User: Which surface of the tRNA-specific adenosine deaminase from Clostridiales bacterium does this nanobody cover?

Target: MTDDITDEEKDIFFMKEALKEAKKSYKKDEVPVGAVLVKEGKIVARGHNNKENKNNPLGHAEIIAINKYCKKYNTWRLNDVTMYVTLEPCLMCSSILQQVRIARTVIAANDPKTGAMGSIININDIKSNHKICIEKGILLEESEELLKTFFKRLRDEKKRKKENI

Starting nanobody: EVQLVESGGGLVQPGGSLTLSCAASGFTVSDAAMAWYRQAPGKKRELVAGIRLSGSTYYADSVKGRFTISRDNAKNSVYLQMNSLRAEDTAVYYCAALYLDEELNILNLYWGQGTLVTVSS

Backbone model:
């Protein structure tokens, strides 16, 4: 029985902000992944997926958020920072999170095809000087629904284009 | 800015009822996690009841079945209905809000000034 507002309740607030970022990607016809970085209860950076529109393979929500943080605060270390991300980071993003020594990563939905924080591999199982605190399942259903809706829209749009040709 | 103003405290007999109100300003109560805490003389402040951001409610074991927390979005207010009051419910009751300030991008816990509830014969 909890005697106070829980850490999970606080995580829900920040994951909702990551989902707002994901919806920005959705509106741009990008896979709807969003991320926020939090330090001492403050959102210090935001990012959303922007790969297709920029032809940028580094256009992942996580990398965009990390780059914004590092530029704004003139640092490469995220030791006391928590990332909230709507979809499990792939190996590229997981490796960067390890390199910047992120303290904690909170994930809404798993990515069974490319996720590297427990799905296809766990970045913490690779020998290194830093282990990430990984938490999963915060607003999972909301993130999964957004992803499912996005891919349904892409299928419907492809069908509609075939009918108009 | 963010303000929480409690009202409705007073003197009540054991077994009686009382409704506490918390009027919020500076934010919308549906955008916050809202809670009631209480502090009896010589004791630490303790959670009484809460409404999560999802809208679900939760209660301390000592008040389950006797107290009901509710939210009225139209009045931007949160209430605590207290029934079957006991002497041990005597305390100052505080409204609290966990709220993300979108301009500052910071998640804070805000407190009201408190309202005294005395349960006495």
């Amino acid at each position: 029985m909890t005697d106070d507002i829980t850490d999970e309740e606080k995580d829900i607030f920040f994951m909702k902000e990551a989902l707002k970022e994901a919806k920005k990607s959705y509106k741009k016809d990008e896979v709807p992944v969003g991320a926020v970085l939090v330090k001492e209860g403050k959102i210090v950076a935001r990012g959303h997926n922007n790969k297709e529109n920029k032809n940028n393979p580094l256009g992942h929500a996580e990398i965009i958020a990390i780059n914004k943080y590092c530029k704004k605060y003139n640092t490469w270390r995220l030791n006391d920072v928590t990332m909230y991300v709507t979809l499990e980071p792939c190996l590229m993003c997981s490796s960067i999170l390890q390199q910047v020594r992120i303290a904690r990563t909170v994930i809404a939905a798993n990515d069974p095809k490319t996720g590297a924080m427990g799905s296809i591999i766990n970045i913490n199982d690779i020998k290194s000087n830093h282990k990430i605190c990984i938490e999963k399942g915060i607003l999972l259903e909301e993130s999964e629904e957004l992803l499912k809706t996005f891919f349904k829209r892409l299928r419907d749009e492809k069908k509609r284009k075939k009918e108009n040709i | 800015e963010v303000q929480l103003v409690e009202s409705g405290g007073g003197l009540v007999q054991p077994g009686g009822s009382l409704t506490l109100s918390c009027a919020a300003s500076g934010f919308t109560v549906s955008d916050a996690a809202m809670a009631w805490y209480r502090q009896a003389p010589g004791k630490k402040r303790e959670l009484v009841a809460g409404i999560r951001l999802s809208g679900s409610t939760y209660y301390a074991d000592s008040v389950k079945g006797r107290f009901t927390i509710s939210r009225d979005n139209a009045k931007n207010s949160v209430y605590l209905q207290m029934n079957s009051l006991r002497a041990e419910d005597t305390a100052v009751y505080y409204c609290a809000a966990l709220y993300l300030d979108e301009e500052l991008n910071i998640l804070n816990l805000y407190w009201g000034q408190g309202t005294l509830v005395t349960v006495s014969s």

Expert: It covers the target's N-terminal helical face, from I5 to K20, and a neighbouring loop and strand, from E40 to R46. Binder L53, L98 and L107 surround target F13, while binder N105 and L107 pair their backbones with target I43 and G41. Numbering is sequential along each chain, without an antibody scheme. All structures and outcomes here are computed, not measured.

User: Is Y58H+L98I a favourable change for binding?

Expert: No, it is predicted to be strongly unfavourable. Binder L98 originally rests against target I5, K10 and F13, while binder Y58 only grazes I5. Isoleucine branches nearer the backbone and may fit that patch poorly, but the variant cannot be placed reliably, and either replacement could be responsible.

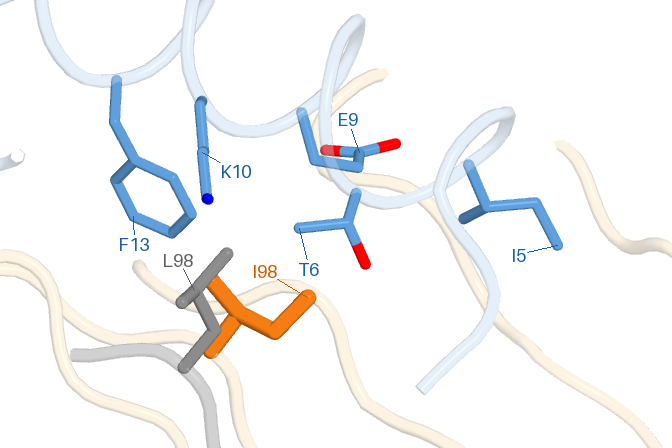
L98I beside target I5, K10 and F13, with the old side chain gray, the new one orange and target residues blue. These views use one predicted model apiece and draw its polar contacts as dashes; only those that persist from model to model count as bonds in the text.

User: How does L104E+I106R fare against the starting baseline?

Expert: It is predicted to fare better and becomes the baseline. Binder R106 keeps isoleucine's packing against target K42 and adds a hydrogen bond to the target's E40 backbone, which may outweigh having two positive charges close together. Binder position 104 only brushes K42 before and after, though its new negative charge could contribute.

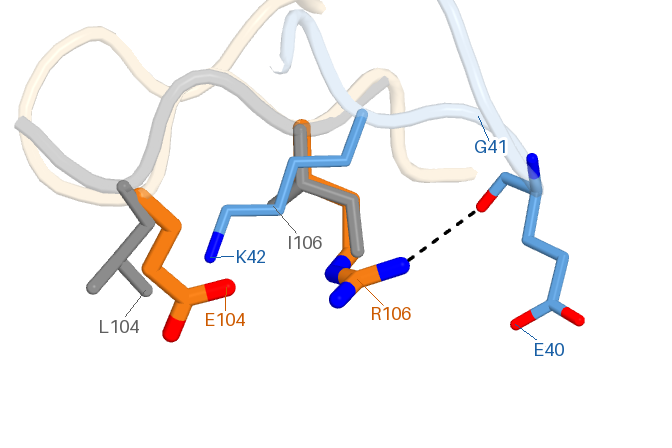
I106R and L104E beside target E40, G41 and K42.

User: What does Y58L+E102K mean for binding?

Expert: Improvement, as modelled, so both replacements carry forward. Binder Y58 and E102 skim target I5 and K20 respectively, and neither successor makes a lasting contact. Binder A33 also loosens against target F13. These contacts do not explain the gain.

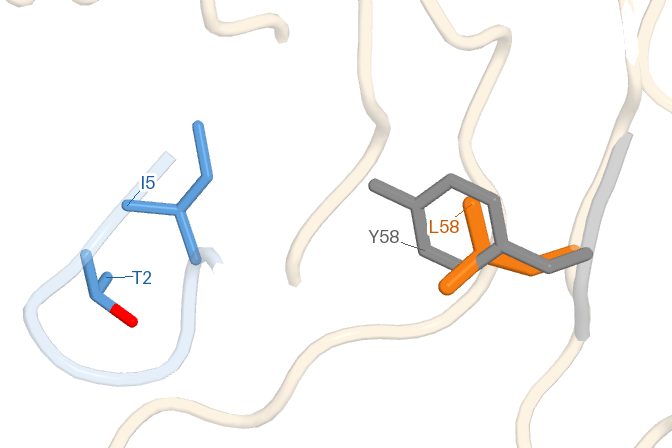
Y58L beside target T2 and I5.

User: Would L53Y+R106E be favourable?

Expert: No, predicted binding is far worse. Like leucine, binder Y53 lies against target F13 and K16 and bonds through its backbone to E9. Binder E106 still meets target K42, now with an opposite charge, but loses the bond to the E40 backbone. That loss may matter, although the bulkier tyrosine cannot be ruled out.

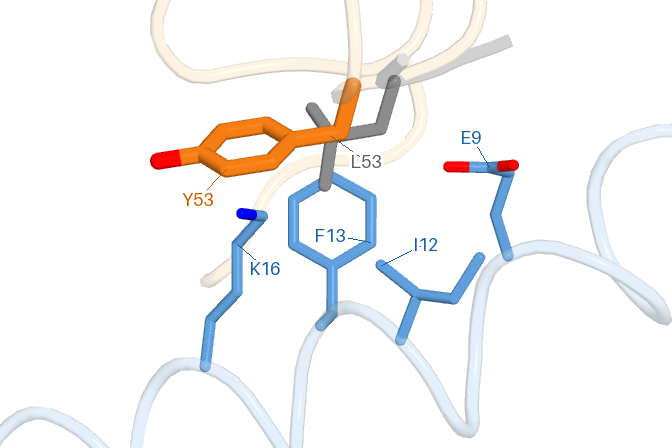
L53Y beside target E9, I12, F13 and K16.

User: How does A33S+A35W compare with the baseline?

Expert: It fares better in the prediction and is the new baseline. In CDR1, A35 has no stable contact, whereas W35 reaches target I5. Binder S33, like alanine, only grazes target E9 and F13. Covering a hydrophobic side chain with the large indole ring plausibly helps, but the two replacements are not tested separately.

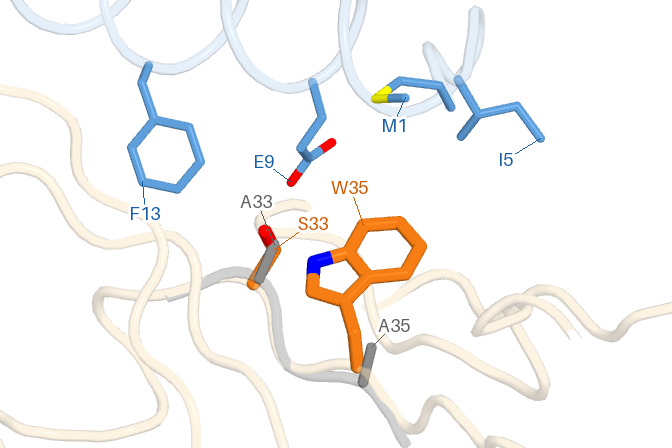
A33S and A35W beside target I5, E9 and F13.

User: Briefly, what is the consequence of S33Q+N105G?

Expert: A steep predicted decline. Binder G105 retains backbone pairing with target I43 but has no side chain to hydrogen-bond with R46. Binder Q33 now presses on target F13. Among other shifts, binder R52 gains a salt bridge to target E9, while binder L53 loses its bond to that residue. Crowding at 33 or a more flexible CDR3 could be the cause.

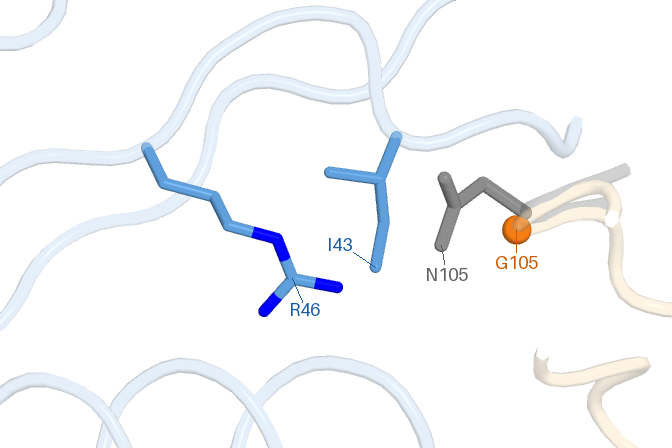
N105G beside target I43 and R46.

User: Does L98F+N105Y favour binding?

Expert: No, it is predicted to be unfavourable. In this baseline, binder L98 packs against target F13, and phenylalanine extends that to I5 and K10. Binder Y105 keeps the backbone pairing and lies against target I43 and R46, but the hydrogen bond to R46 disappears. Extra aromatic packing may not repay that polar contact.

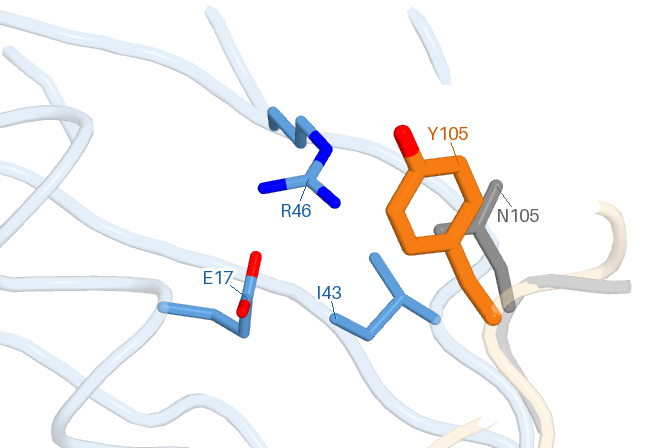
N105Y beside target E17, I43 and R46.

User: How does A32Y+L58V fare?

Expert: Far worse, by prediction. Binder A32 lightly touches target F13, whereas Y32 holds no contact, and position 58 stays unengaged. Elsewhere, binder L53 slips from target F13 to I12, binder L100 moves from target E17 to F13, and binder N105 loses its bond to target R46. The damage therefore looks indirect.

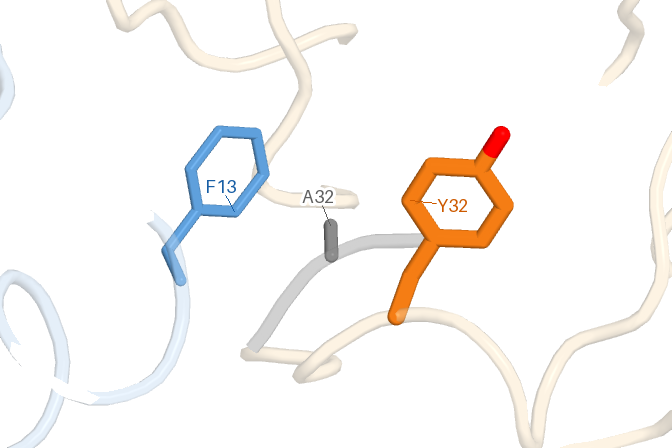
A32Y beside target F13.

User: In short, what follows from L100F+N105W?

Expert: A decline in computed binding. Binder position 100 trades packing on target E17 for F13 and I43. Binder W105 keeps the backbone pairing but leans on target R46 without hydrogen-bonding to it, much as tyrosine does. Although binder W35 gains contacts, binder L53 leaves target K16 and binder L98 leaves target F13, suggesting that the larger rings disturb the fit.

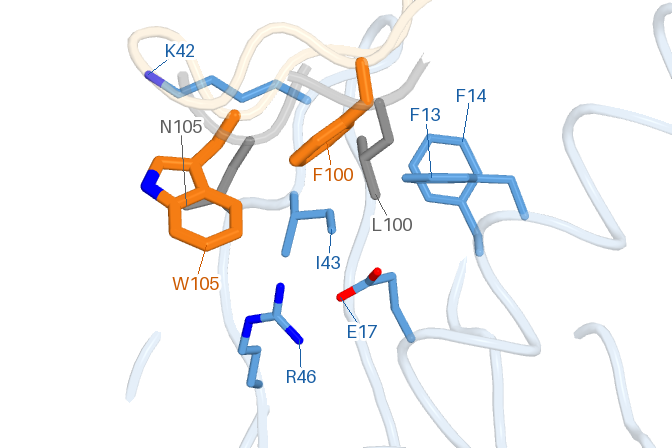
N105W and L100F beside target F13, E17, I43 and R46.

User: Is D31Y+L100A a favourable change?

Expert: No, it is modelled as much worse, with no dependable bound arrangement. In the baseline, binder D31 skims target F13 and binder L100 rests on target E17. Alanine probably cannot reach as far as leucine, though exchanging a charge for a ring at 31 may also hurt.

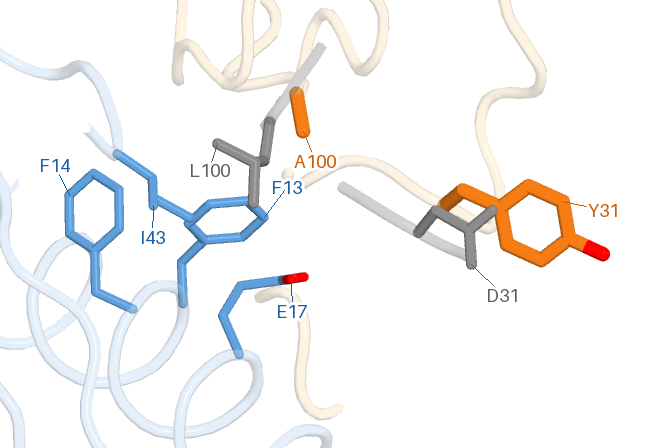
L100A and D31Y beside target F13, F14, E17 and I43.

User: How does R52Y+L107E do against the baseline?

Expert: It is predicted to fare far worse, and its placement is uncertain. Binder R52 lies against target E9, while binder L107 nestles among target K10, F13 and F14. Burying glutamate against two aromatic rings is likely costly, even with lysine nearby. Removing the positive charge beside E9 could add to that.

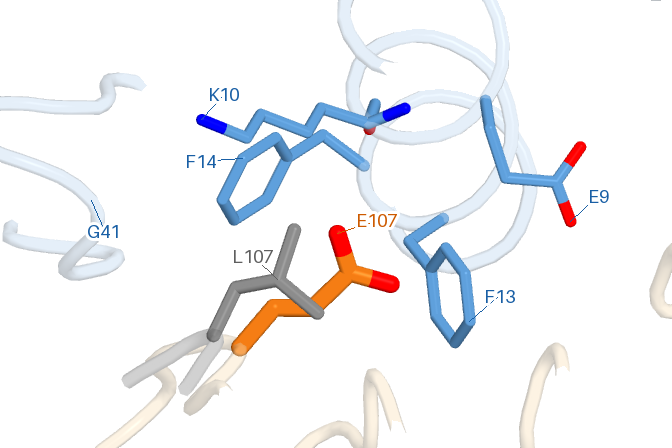
L107E, laid onto the earlier pose, beside target K10, F13, F14 and G41.

User: What is the effect of A32D+R106S, in brief?

Expert: A large predicted decline, leaving no trustworthy pose to inspect. Serine is probably too short to reproduce binder R106's contacts with target E40 and K42. Aspartate at binder position 32 also introduces a charge near target F13, so the cause remains unresolved.

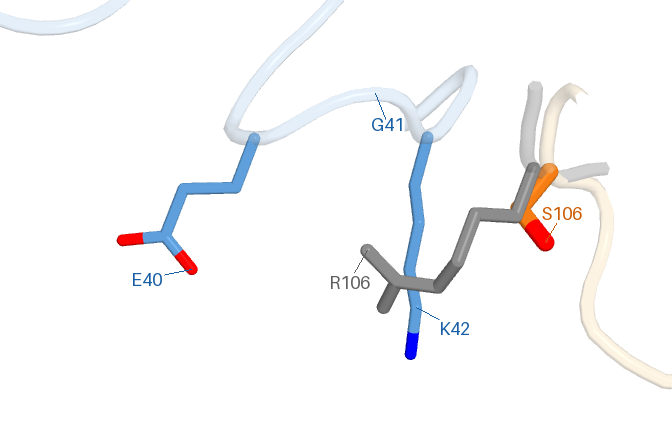
R106S beside target E40, G41 and K42.

User: Is S33T+L53D favourable?

Expert: No, the prediction is strongly unfavourable. Binder D53 forms a salt bridge with target K16 but gives up leucine's packing on F13 and K16 and its backbone bond to E9. Binder T33 remains as peripheral as serine, and binder R52 gains a salt bridge to target E9. The new charge pairs seem a poor substitute for leucine's fit.

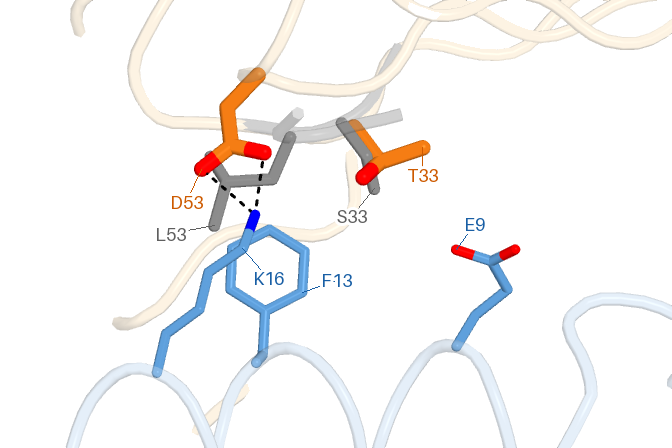
L53D and S33T beside target E9, F13 and K16, with the old binder laid onto the new pose.

User: How does A32K+S33R compare?

Expert: It fares far worse in the modelling and has no reliable placement. Binder A32 and S33 are small residues at the edge of target F13. Two long, positive side chains may crowd that space, despite the nearby negative charge of target E9.

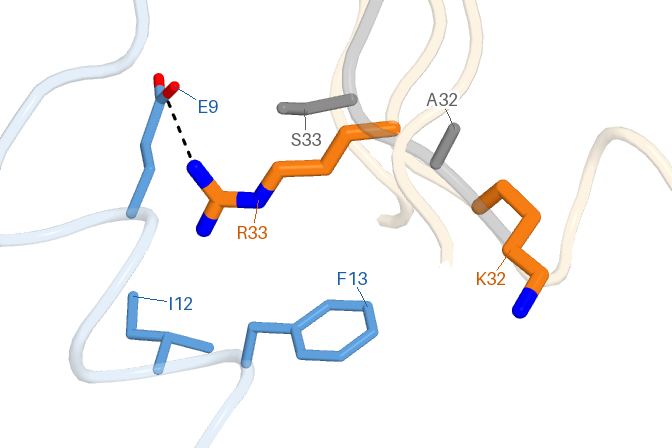
S33R and A32K beside target E9, I12 and F13.

User: What does S33I+L107D do?

Expert: A sharp decline is predicted, and the new contacts cannot be assigned. Aspartate, like glutamate, puts a charge where binder L107 covers target F13 and F14, which probably disrupts hydrophobic packing. The bulkier isoleucine at binder position 33 may share the blame.

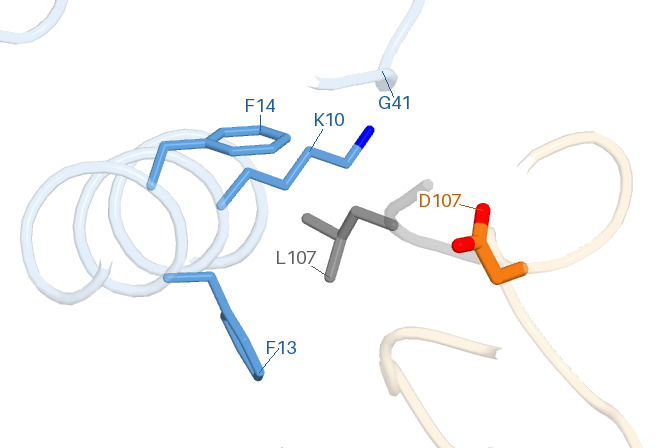
L107D, laid onto the earlier pose, beside target K10, F13, F14 and G41.

User: Which design is best overall?

Expert: The one carrying A33S+A35W+Y58L+E102K+L104E+I106R. It is predicted to bind far better than the start, with a confidently modelled interface.

Final nanobody: EVQLVESGGGLVQPGGSLTLSCAASGFTVSDASMWWYRQAPGKKRELVAGIRLSGSTLYADSVKGRFTISRDNAKNSVYLQMNSLRAEDTAVYYCAALYLDKEENRLNLYWGQGTLVTVSS

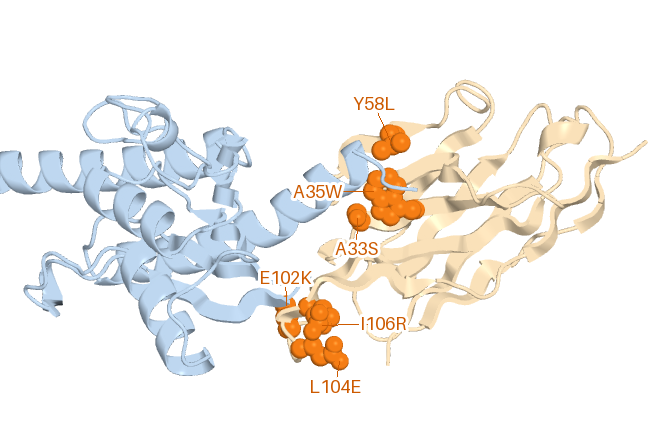
The final complex, with the target pale blue, the binder pale orange and side chains that differ from the start as orange spheres.

User: What does this target want from a binder?

Expert: The predictions favour leucines at binder positions 53, 98 and 107 around target F13, and at 100 against target E17. Binder W35 and R52 extend the coverage to target I5 and E9. Along the loop and strand, they favour backbone pairing with target G41 and I43, supported by binder N105 bonding to target R46 and binder R106 reaching the target's E40 backbone.

Because replacements come in pairs, single-position preferences are inferences. With that limit, the predictions favour keeping binder positions 32 and 33 small, and avoiding acidic residues at 53 and 107, aromatic rings at 98, 100 and 105, and replacements that sacrifice the hydrogen bonds at 105 and 106.